Sequence changes in a nanobody designed against a GrxA-family glutaredoxin

The target is a glutaredoxin of the GrxA family, a group of small proteins that reduce disulfides with the help of glutathione. Its sequence, possibly one domain of the full protein, is: MYAVIFGRPGCPYCVRAKELAEKLTEERDDFNYRYVDIHAEGISKDDLSKTVGKPVETVPQIFLDEKHIGGCTDFEAYAREHLFQ

The site spans strands, helices and loops of the target and mixes hydrophobic side chains with charged ones. The binder is a nanobody of 121 residues, with three binding loops called CDR1, CDR2 and CDR3.

The starting sequence is: EVQLVESGGGVVQPGGSLRLSCAASGFTSPLVTYYWYRQAAGIERELIARILIDGITFYVDSVKGRFTISRDNSENTMYLQMNSLRAEDTGLYYCAAEDLLRIGGDGPNYWGQGTLVTVSS

Here is the predicted structure of the unmutated complex.
Amino acid sequence: MYAVIFGRPGCPYCVRAKELAEKLTEERDDFNYRYVDIHAEGISKDDLSKTVGKPVETVPQIFLDEKHIGGCTDFEAYAREHLFQ
Amino acid sequence: EVQLVESGGGVVQPGGSLRLSCAASGFTSPLVTYYWYRQAAGIERELIARILIDGITFYVDSVKGRFTISRDNSENTMYLQMNSLRAEDTGLYYCAAEDLLRIGGDGPNYWGQGTLVTVSS
Repeated sequence: MYAVIFGRPGCPYCVRAKELAEKLTEERDDFNYRYVDIHAEGISKDDLSKTVGKPVETVPQIFLDEKHIGGCTDFEAYAREHLFQ
Repeated sequence: EVQLVESGGGVVQPGGSLRLSCAASGFTSPLVTYYWYRQAAGIERELIARILIDGITFYVDSVKGRFTISRDNSENTMYLQMNSLRAEDTGLYYCAAEDLLRIGGDGPNYWGQGTLVTVSS
């Protein structure tokens, strides 16, 4: 299972999402993640919207195995229900 | 399936110019960055240029001012304009890409087959 978190510097929700992913990596041998700084990679909100298939205006945006989960709170809810025992 | 296909290689005199093309297909998202690498005989493949999604570019010192990477997102094509070519630019030139939704280390996770550039008098 592989997560990609799109975020930016100075974003508290991006920090929370990254911390959750790190905890999952520590608790699951089958979980890895990548954090992508959208400014460093030249990614606009329009690029994210095209990738998601609908308008997105905020970061973070989280994908699991290339499927869009949503933002930080969506990721937390998904992890609580499906990724922790 | 992802494919990267280079074209435009050939034989050119020192001081000449070539334009390489890389046609990309099979990517499922726009979150792709592109690279040019080259490999001279007996040397490891080296990065020479990178272009980000927003068009910002990076070059190694040996090609700065002579080579220009660009991309046309409407055609899913990347280019390398090579000017003021020198004998030491001879080698196999590879298009490469990184899909930011895919697991990988730093650097590209897709490669083309390469196009040969020969600079000789």

All structures and outcomes here come from computer prediction, and none is measured in an experiment. Residues are numbered sequentially along each chain, not by an antibody scheme. Each mutant is made from, and compared with, the best design so far, called the parent sequence.

1. How does I103R affect the binder compared with the starting sequence? It probably improves it. In CDR3, Ile103 rests against target Tyr2, and arginine does the same. The position may be more comfortable with a polar side chain, though the contacts do not explain the gain. This mutant becomes the parent sequence.

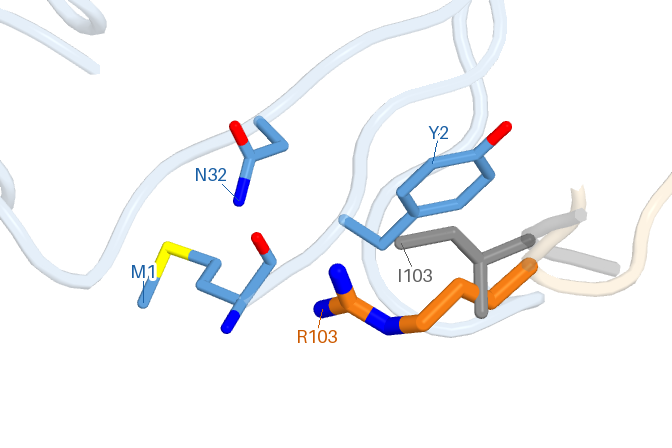
I103R is shown with the old side chain in gray, the new one in orange, and target Met1, Tyr2 and Asn32 in blue. Throughout, dashed lines are the polar contacts of just the one model drawn; a bond that most other predictions lack is treated as absent in the text.

2. Is the L52V+R103D mutant a poorer binder than the parent sequence? Yes, it is predicted to be poorer. In CDR2, Val52 keeps leucine's contact with target Glu41. Asp103 trades arginine's packing for hydrogen bonds from its backbone to target Tyr2 and Arg34, and binder Thr33 gains a hydrogen bond to target Glu41. The new bonds may not make up for the shorter side chains, but neither change can be blamed alone.

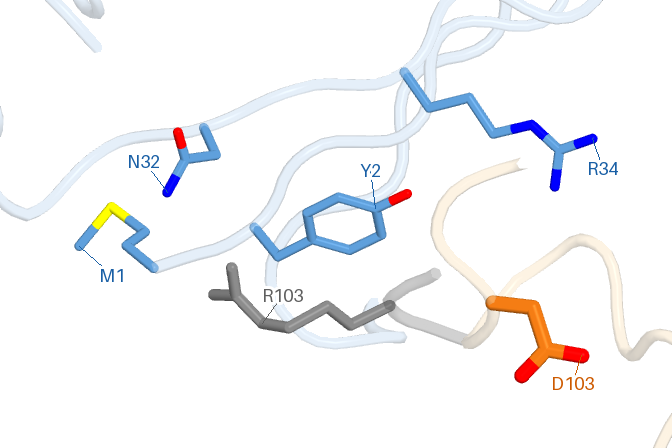
R103D is shown with target Met1, Tyr2, Asn32 and Arg34.

3. What does R103T do to the interaction with the target? Nothing notable, as the modelled interaction holds. Thr103 meets target Tyr2 through a backbone hydrogen bond instead of packing, and the salt bridge to target Arg34 passes from binder Glu98 to binder Asp106. A positive charge therefore seems dispensable at position 103. The parent sequence keeps its arginine.

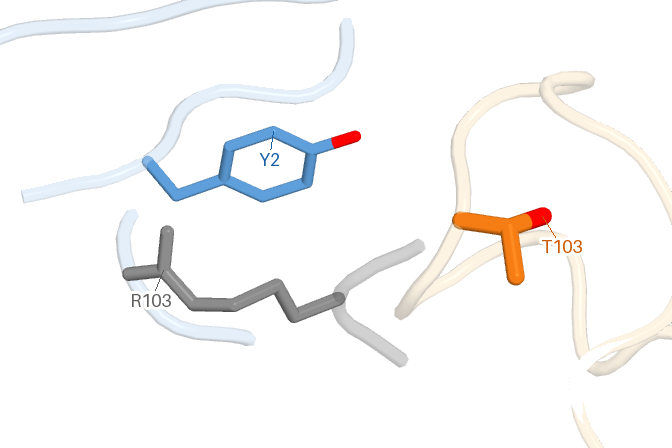
R103T is shown beside target Tyr2, with the old binder laid onto the new pose.

4. Does the D54N+E98R mutant gain or lose affinity? It gains predicted affinity. In CDR2, Asn54 stays against target Gly42 but lacks the bond that Asp54 makes between the two backbones. In CDR3, Glu98 forms a salt bridge with target Arg34 while lying near the negative target Glu41. Arginine removes that repulsion, at the price of sitting near the positive Arg34. Binder Ile53 and Leu100 also gain contacts, with target Asp47 and Ile43 respectively. Shedding negative charge near the target's acids may help, although this mutant cannot divide the credit. Both changes are carried forward.

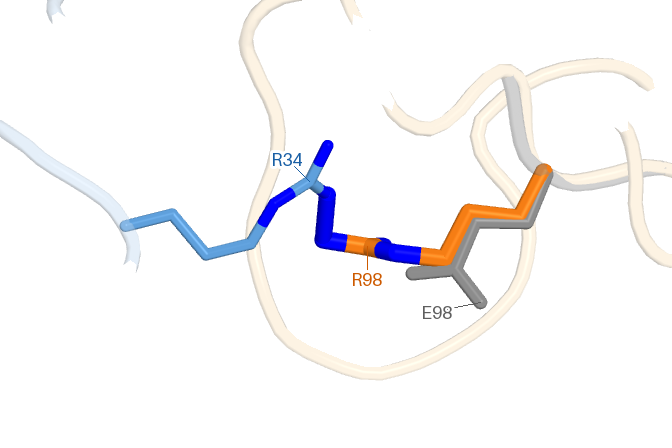
E98R is shown with target Arg34.

5. How does L31M+N54S compare with the parent sequence? It probably underperforms. In CDR1, Leu31 nestles among target Phe6, Ile43, Asp47 and Thr51, and methionine extends this set to Leu48. Ser54 adds a hydrogen bond to the backbone of target Gly42. However, binder Leu100 leaves target Glu41 and Ile43, and binder Ser29 leaves target Thr51, so the local gains may come at the expense of the wider fit.

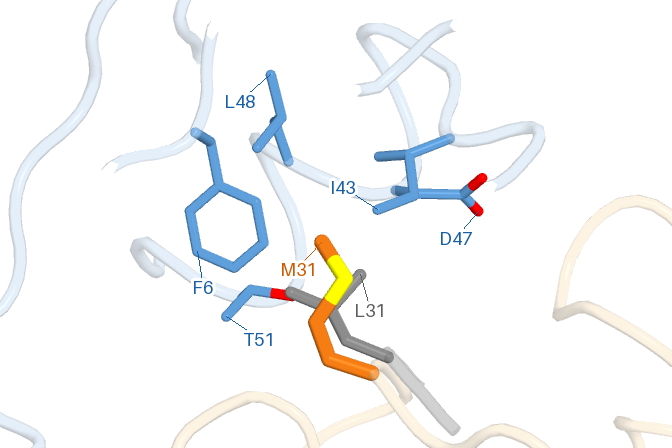
L31M is shown among target Phe6, Ile43, Asp47, Leu48 and Thr51.

6. Does G104M make a poorer binder than the parent sequence? Yes, binding is expected to weaken. The backbone of Gly104 in CDR3 forms a hydrogen bond to target Tyr2, whereas methionine only grazes target Tyr2 and Arg34. Glycine allows backbone shapes that other residues resist, which may be what lets this loop approach the target.

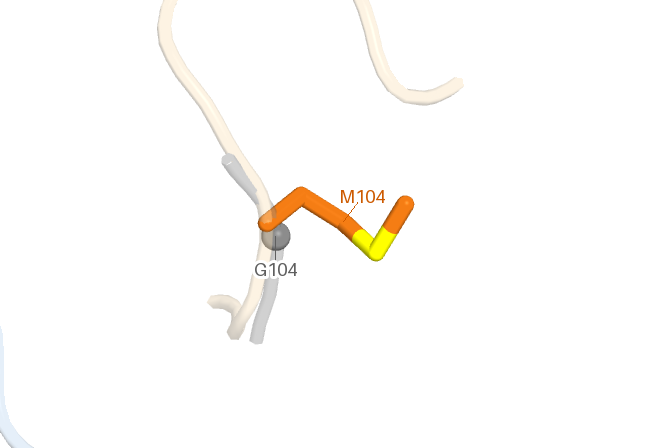
G104M is shown with no target residue near enough to be drawn.

7. What does I53V+N54D do to the interaction? It loosens the predicted interaction. Binder Ile53 touches target Gly42, Ile43 and Asp47, while valine, one carbon smaller, reaches only Ile43. Asp54 regains the backbone hydrogen bond with target Gly42 but returns a negative charge to an acidic neighborhood. Either the lost packing or the charge could be responsible.

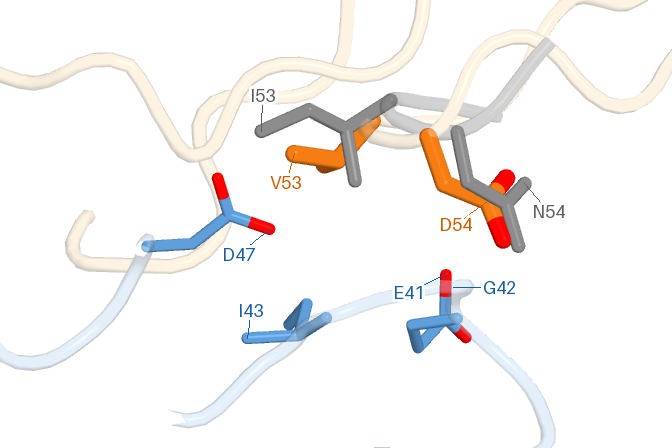
I53V+N54D is shown with target Glu41, Gly42, Ile43 and Asp47.

8. Is affinity gained or lost with L101F+R103F? A great deal of predicted affinity is lost. In CDR3, Leu101 lies against target Phe6 and Phe63, and phenylalanine adds target Val4, Thr51 and Glu66. Phe103 keeps target Tyr2 and adds Asn32. Meanwhile, binder Ser29 and Pro30 lose target Thr51, and binder Leu31 loses target Asp47. The ring at 101 may crowd CDR1 away from its helix, though the two changes are not separated.

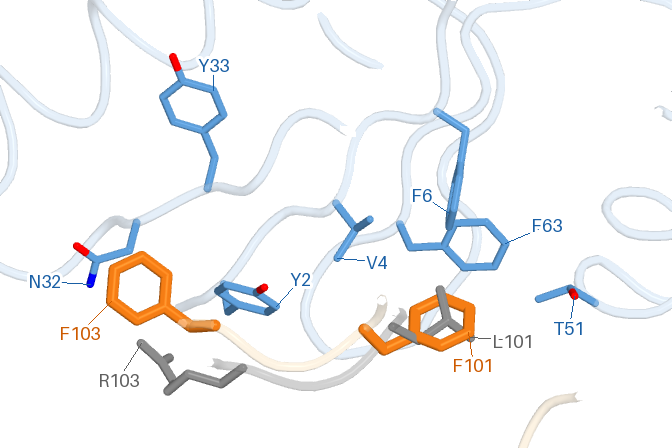
L101F+R103F is shown with target residues including Tyr2, Phe6, Asn32, Thr51 and Phe63.

9. How does L31Q+R103G perform against the parent sequence? It probably does far worse. In the parent sequence, Leu31 covers target Phe6, Ile43, Asp47 and Thr51, and Arg103 leans on target Tyr2. The mutant cannot be placed reliably on the target, so its contacts are unknown. A polar amide on a largely hydrophobic patch and a more flexible CDR3 are both plausible costs.

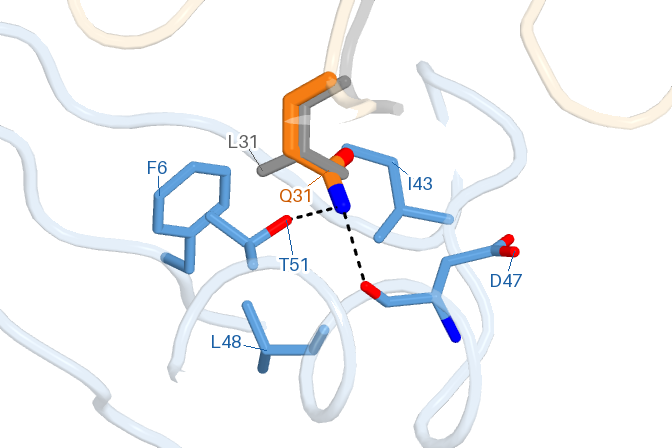
L31Q is shown with target Phe6, Ile43, Asp47, Leu48 and Thr51.

10. Is the T28S+S29G mutant a poorer binder than the parent sequence? No, it is predicted to be a better one. In CDR1, Thr28 has no consistent partner, but Ser28 reaches target Glu66. Gly29 gives up serine's contact with target Thr51. The smaller residues may let the loop settle more favorably, though their separate contributions are unknown. Both changes join the parent sequence.

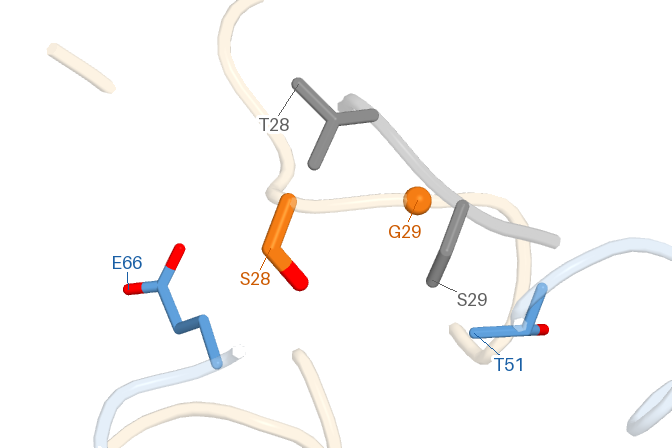
T28S+S29G is shown with target Thr51 and Glu66.

11. What happens to the interaction with L101W+R102K? It loosens greatly in the prediction. Lys102 preserves arginine's packing and salt bridge with target Glu66. Trp101 keeps leucine's contacts with target Phe6 and Phe63 and spreads to Thr51 and Glu66, while binder Pro30 loses target Thr51. The resemblance to the Phe101 mutant suggests that a large ring competes with CDR1, although a cost from the lysine cannot be excluded.

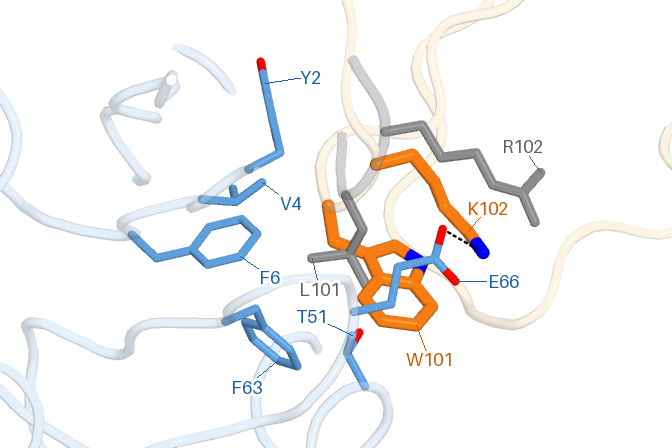
L101W+R102K is shown with target Tyr2, Val4, Phe6, Thr51, Phe63 and Glu66.

12. Does the I53Y mutant gain or lose affinity? Its computed affinity falls sharply. Ile53 spans target Ile43 and Asp47, but tyrosine retains only Asp47, and binder Leu31 loses its own contact with that residue. A new contact between binder Leu101 and target Val4 does not compensate. The long, flat ring seems unable to meet target Ile43 as a compact aliphatic side chain does.

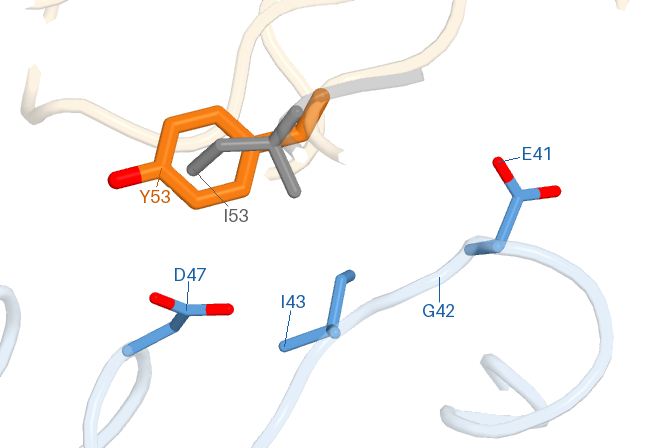
I53Y is shown with target Glu41, Gly42, Ile43 and Asp47.

13. How does P30H+G104Y affect the binder? It probably leaves it far behind the parent sequence. Pro30 rests on target Thr51, whereas histidine touches target Asp47 and Lys50 and forms a hydrogen bond to the Asp47 backbone. Binder Ile53 loses Asp47. The backbone of Gly104 bonds to target Arg34 in this parent sequence, but tyrosine merely brushes target Tyr2 and Arg34. That echoes G104M, so losing glycine likely explains part of the drop.

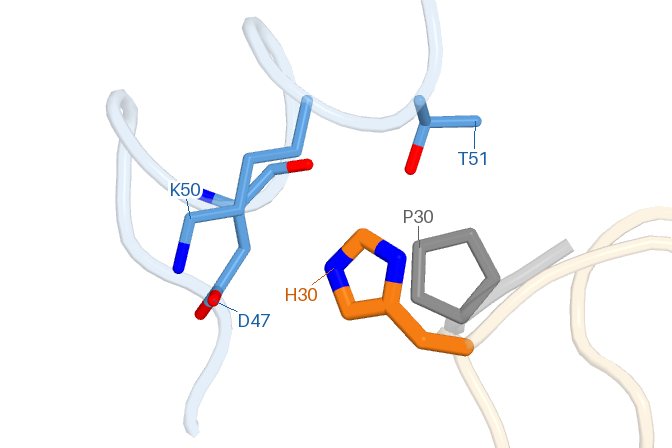
P30H is shown with target Asp47, Lys50 and Thr51.

14. Does the N54D mutant bind more poorly than the parent sequence? Yes, according to the prediction. Both residues sit against target Gly42, but with aspartate, the neighboring binder Ile53 loses target Asp47. Since the two side chains are close in size, the likely cause is negative charge near target Glu41 and Asp47. This suggests that D54N contributes to the gain in mutant 4.

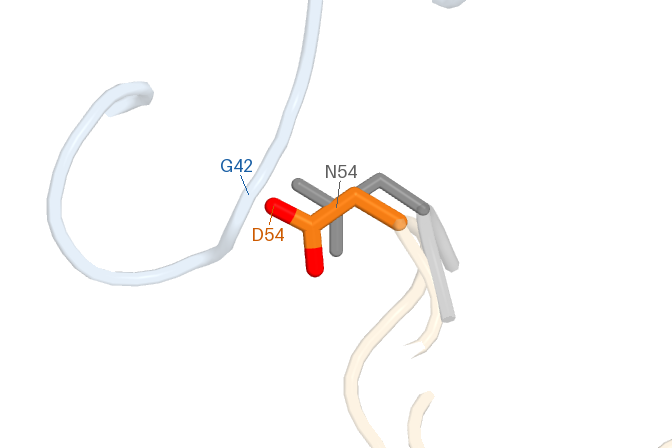
N54D is shown beside target Gly42.

15. What does L52Y+I53V do to the interaction? It makes the modelled interaction much looser. Tyr52 touches target Glu41 as leucine does, Val53 again falls short of target Asp47, and binder Arg102 no longer packs against target Glu66. Both mutants containing Val53 fare worse, but each carries a second change, and here the bulk of tyrosine may also matter.

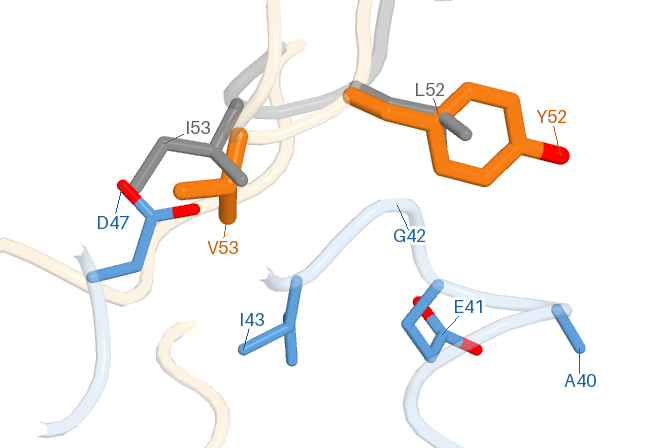
L52Y+I53V is shown with target Ala40, Glu41, Gly42, Ile43 and Asp47.

16. Does N54S+D106G raise or lower affinity? It lowers the expected affinity. Ser54 keeps asparagine's contact with target Gly42, while glycine removes the salt bridge between Asp106 in CDR3 and target Arg34. The missing charge pair is the most visible explanation, although serine, also present in mutant 5, may share the blame.

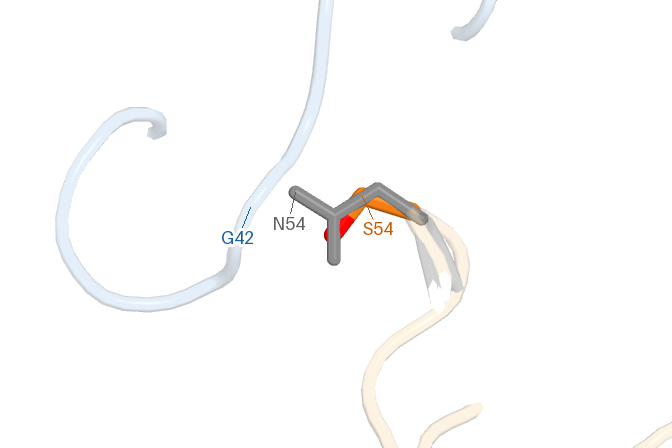
N54S is shown beside target Gly42.

17. How does L100I compare with the parent sequence? It probably matches it. In CDR3, Leu100 touches target Phe6, Glu41 and Ile43, while isoleucine keeps Phe6 and exchanges the others for Val36. This part of the surface seems to accept either branched hydrophobic shape. The parent sequence retains leucine.

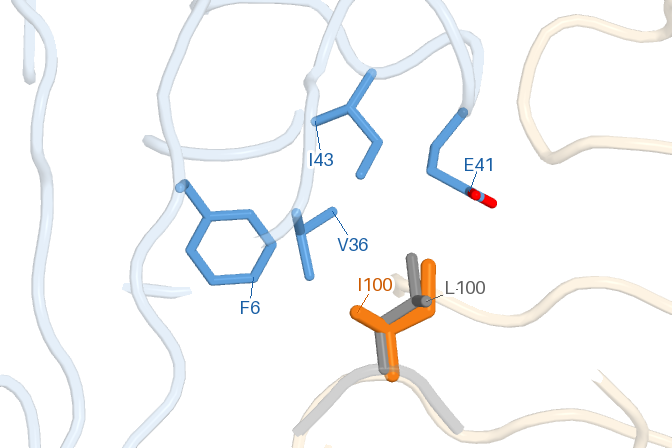
L100I is shown with target Phe6, Val36, Glu41 and Ile43.

18. Is the P30T+R98Y mutant a poorer binder than the parent sequence? Yes, it is computed to be poorer. Thr30 keeps little of proline's contact with target Thr51, and binder Ile53 loses target Asp47. In this parent sequence, Arg98 forms a salt bridge with target Glu41 despite lying near target Arg34. Tyrosine gives up that bridge to pack against Arg34 and hydrogen-bond to it. The bridge, the rigid proline or both may be worth more than the new contact.

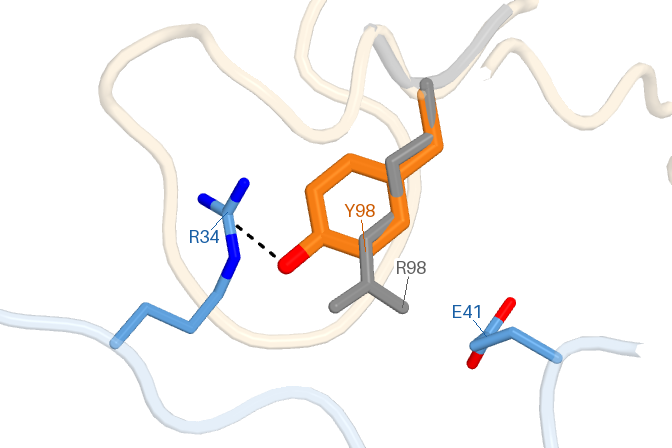
R98Y is shown with target Arg34 and Glu41.

The best design overall is mutant 10, which carries T28S+S29G+D54N+E98R+I103R. It is predicted to bind far better than the starting sequence, and its interface is modelled with moderate confidence.

Its sequence is: EVQLVESGGGVVQPGGSLRLSCAASGFSGPLVTYYWYRQAAGIERELIARILINGITFYVDSVKGRFTISRDNSENTMYLQMNSLRAEDTGLYYCAARDLLRRGGDGPNYWGQGTLVTVSS

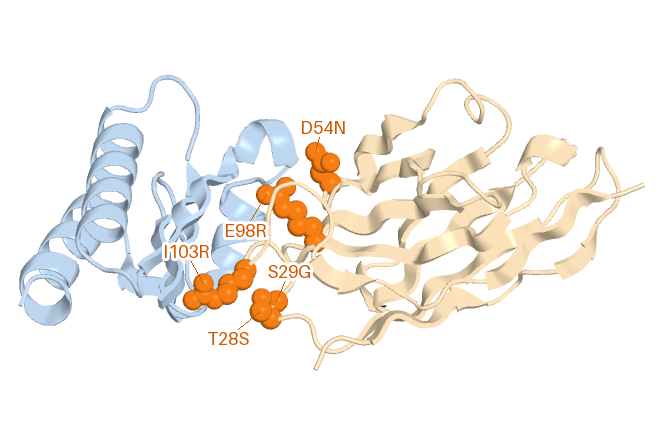
The whole final complex is shown with the target in pale blue, the binder in pale orange, and the side chains that differ from the start as orange spheres.

The predictions favor a binder that covers the hydrophobic part of the site with medium-sized aliphatic side chains. Binder Leu31 and Leu100 meet target Phe6 and Ile43, binder Leu101 meets target Phe6 and Phe63, and binder Ile53 spans target Ile43 and Asp47. Isoleucine serves about equally well at 100.

Around this core, they favor neutral asparagine over aspartate at 54, and arginine or threonine at 103 beside target Tyr2. The best design pairs binder Arg98, Arg102 and Asp106 with target Glu41, Glu66 and Arg34 respectively, though none of these positions is changed alone. Loop shape also seems to count, with glycine preferred at 104, the small Ser28 and Gly29 favored as a pair, and Pro30 retained against target Thr51.

The predictions argue against tyrosine at 53, negative charge at 54 and bulk at 104. On the weaker evidence of paired changes, they also discourage aromatic rings at 101, valine at 53 and glutamine at 31. Extra contacts from a larger side chain are a poor guide on this target, because they often come with lost contacts in a neighboring loop.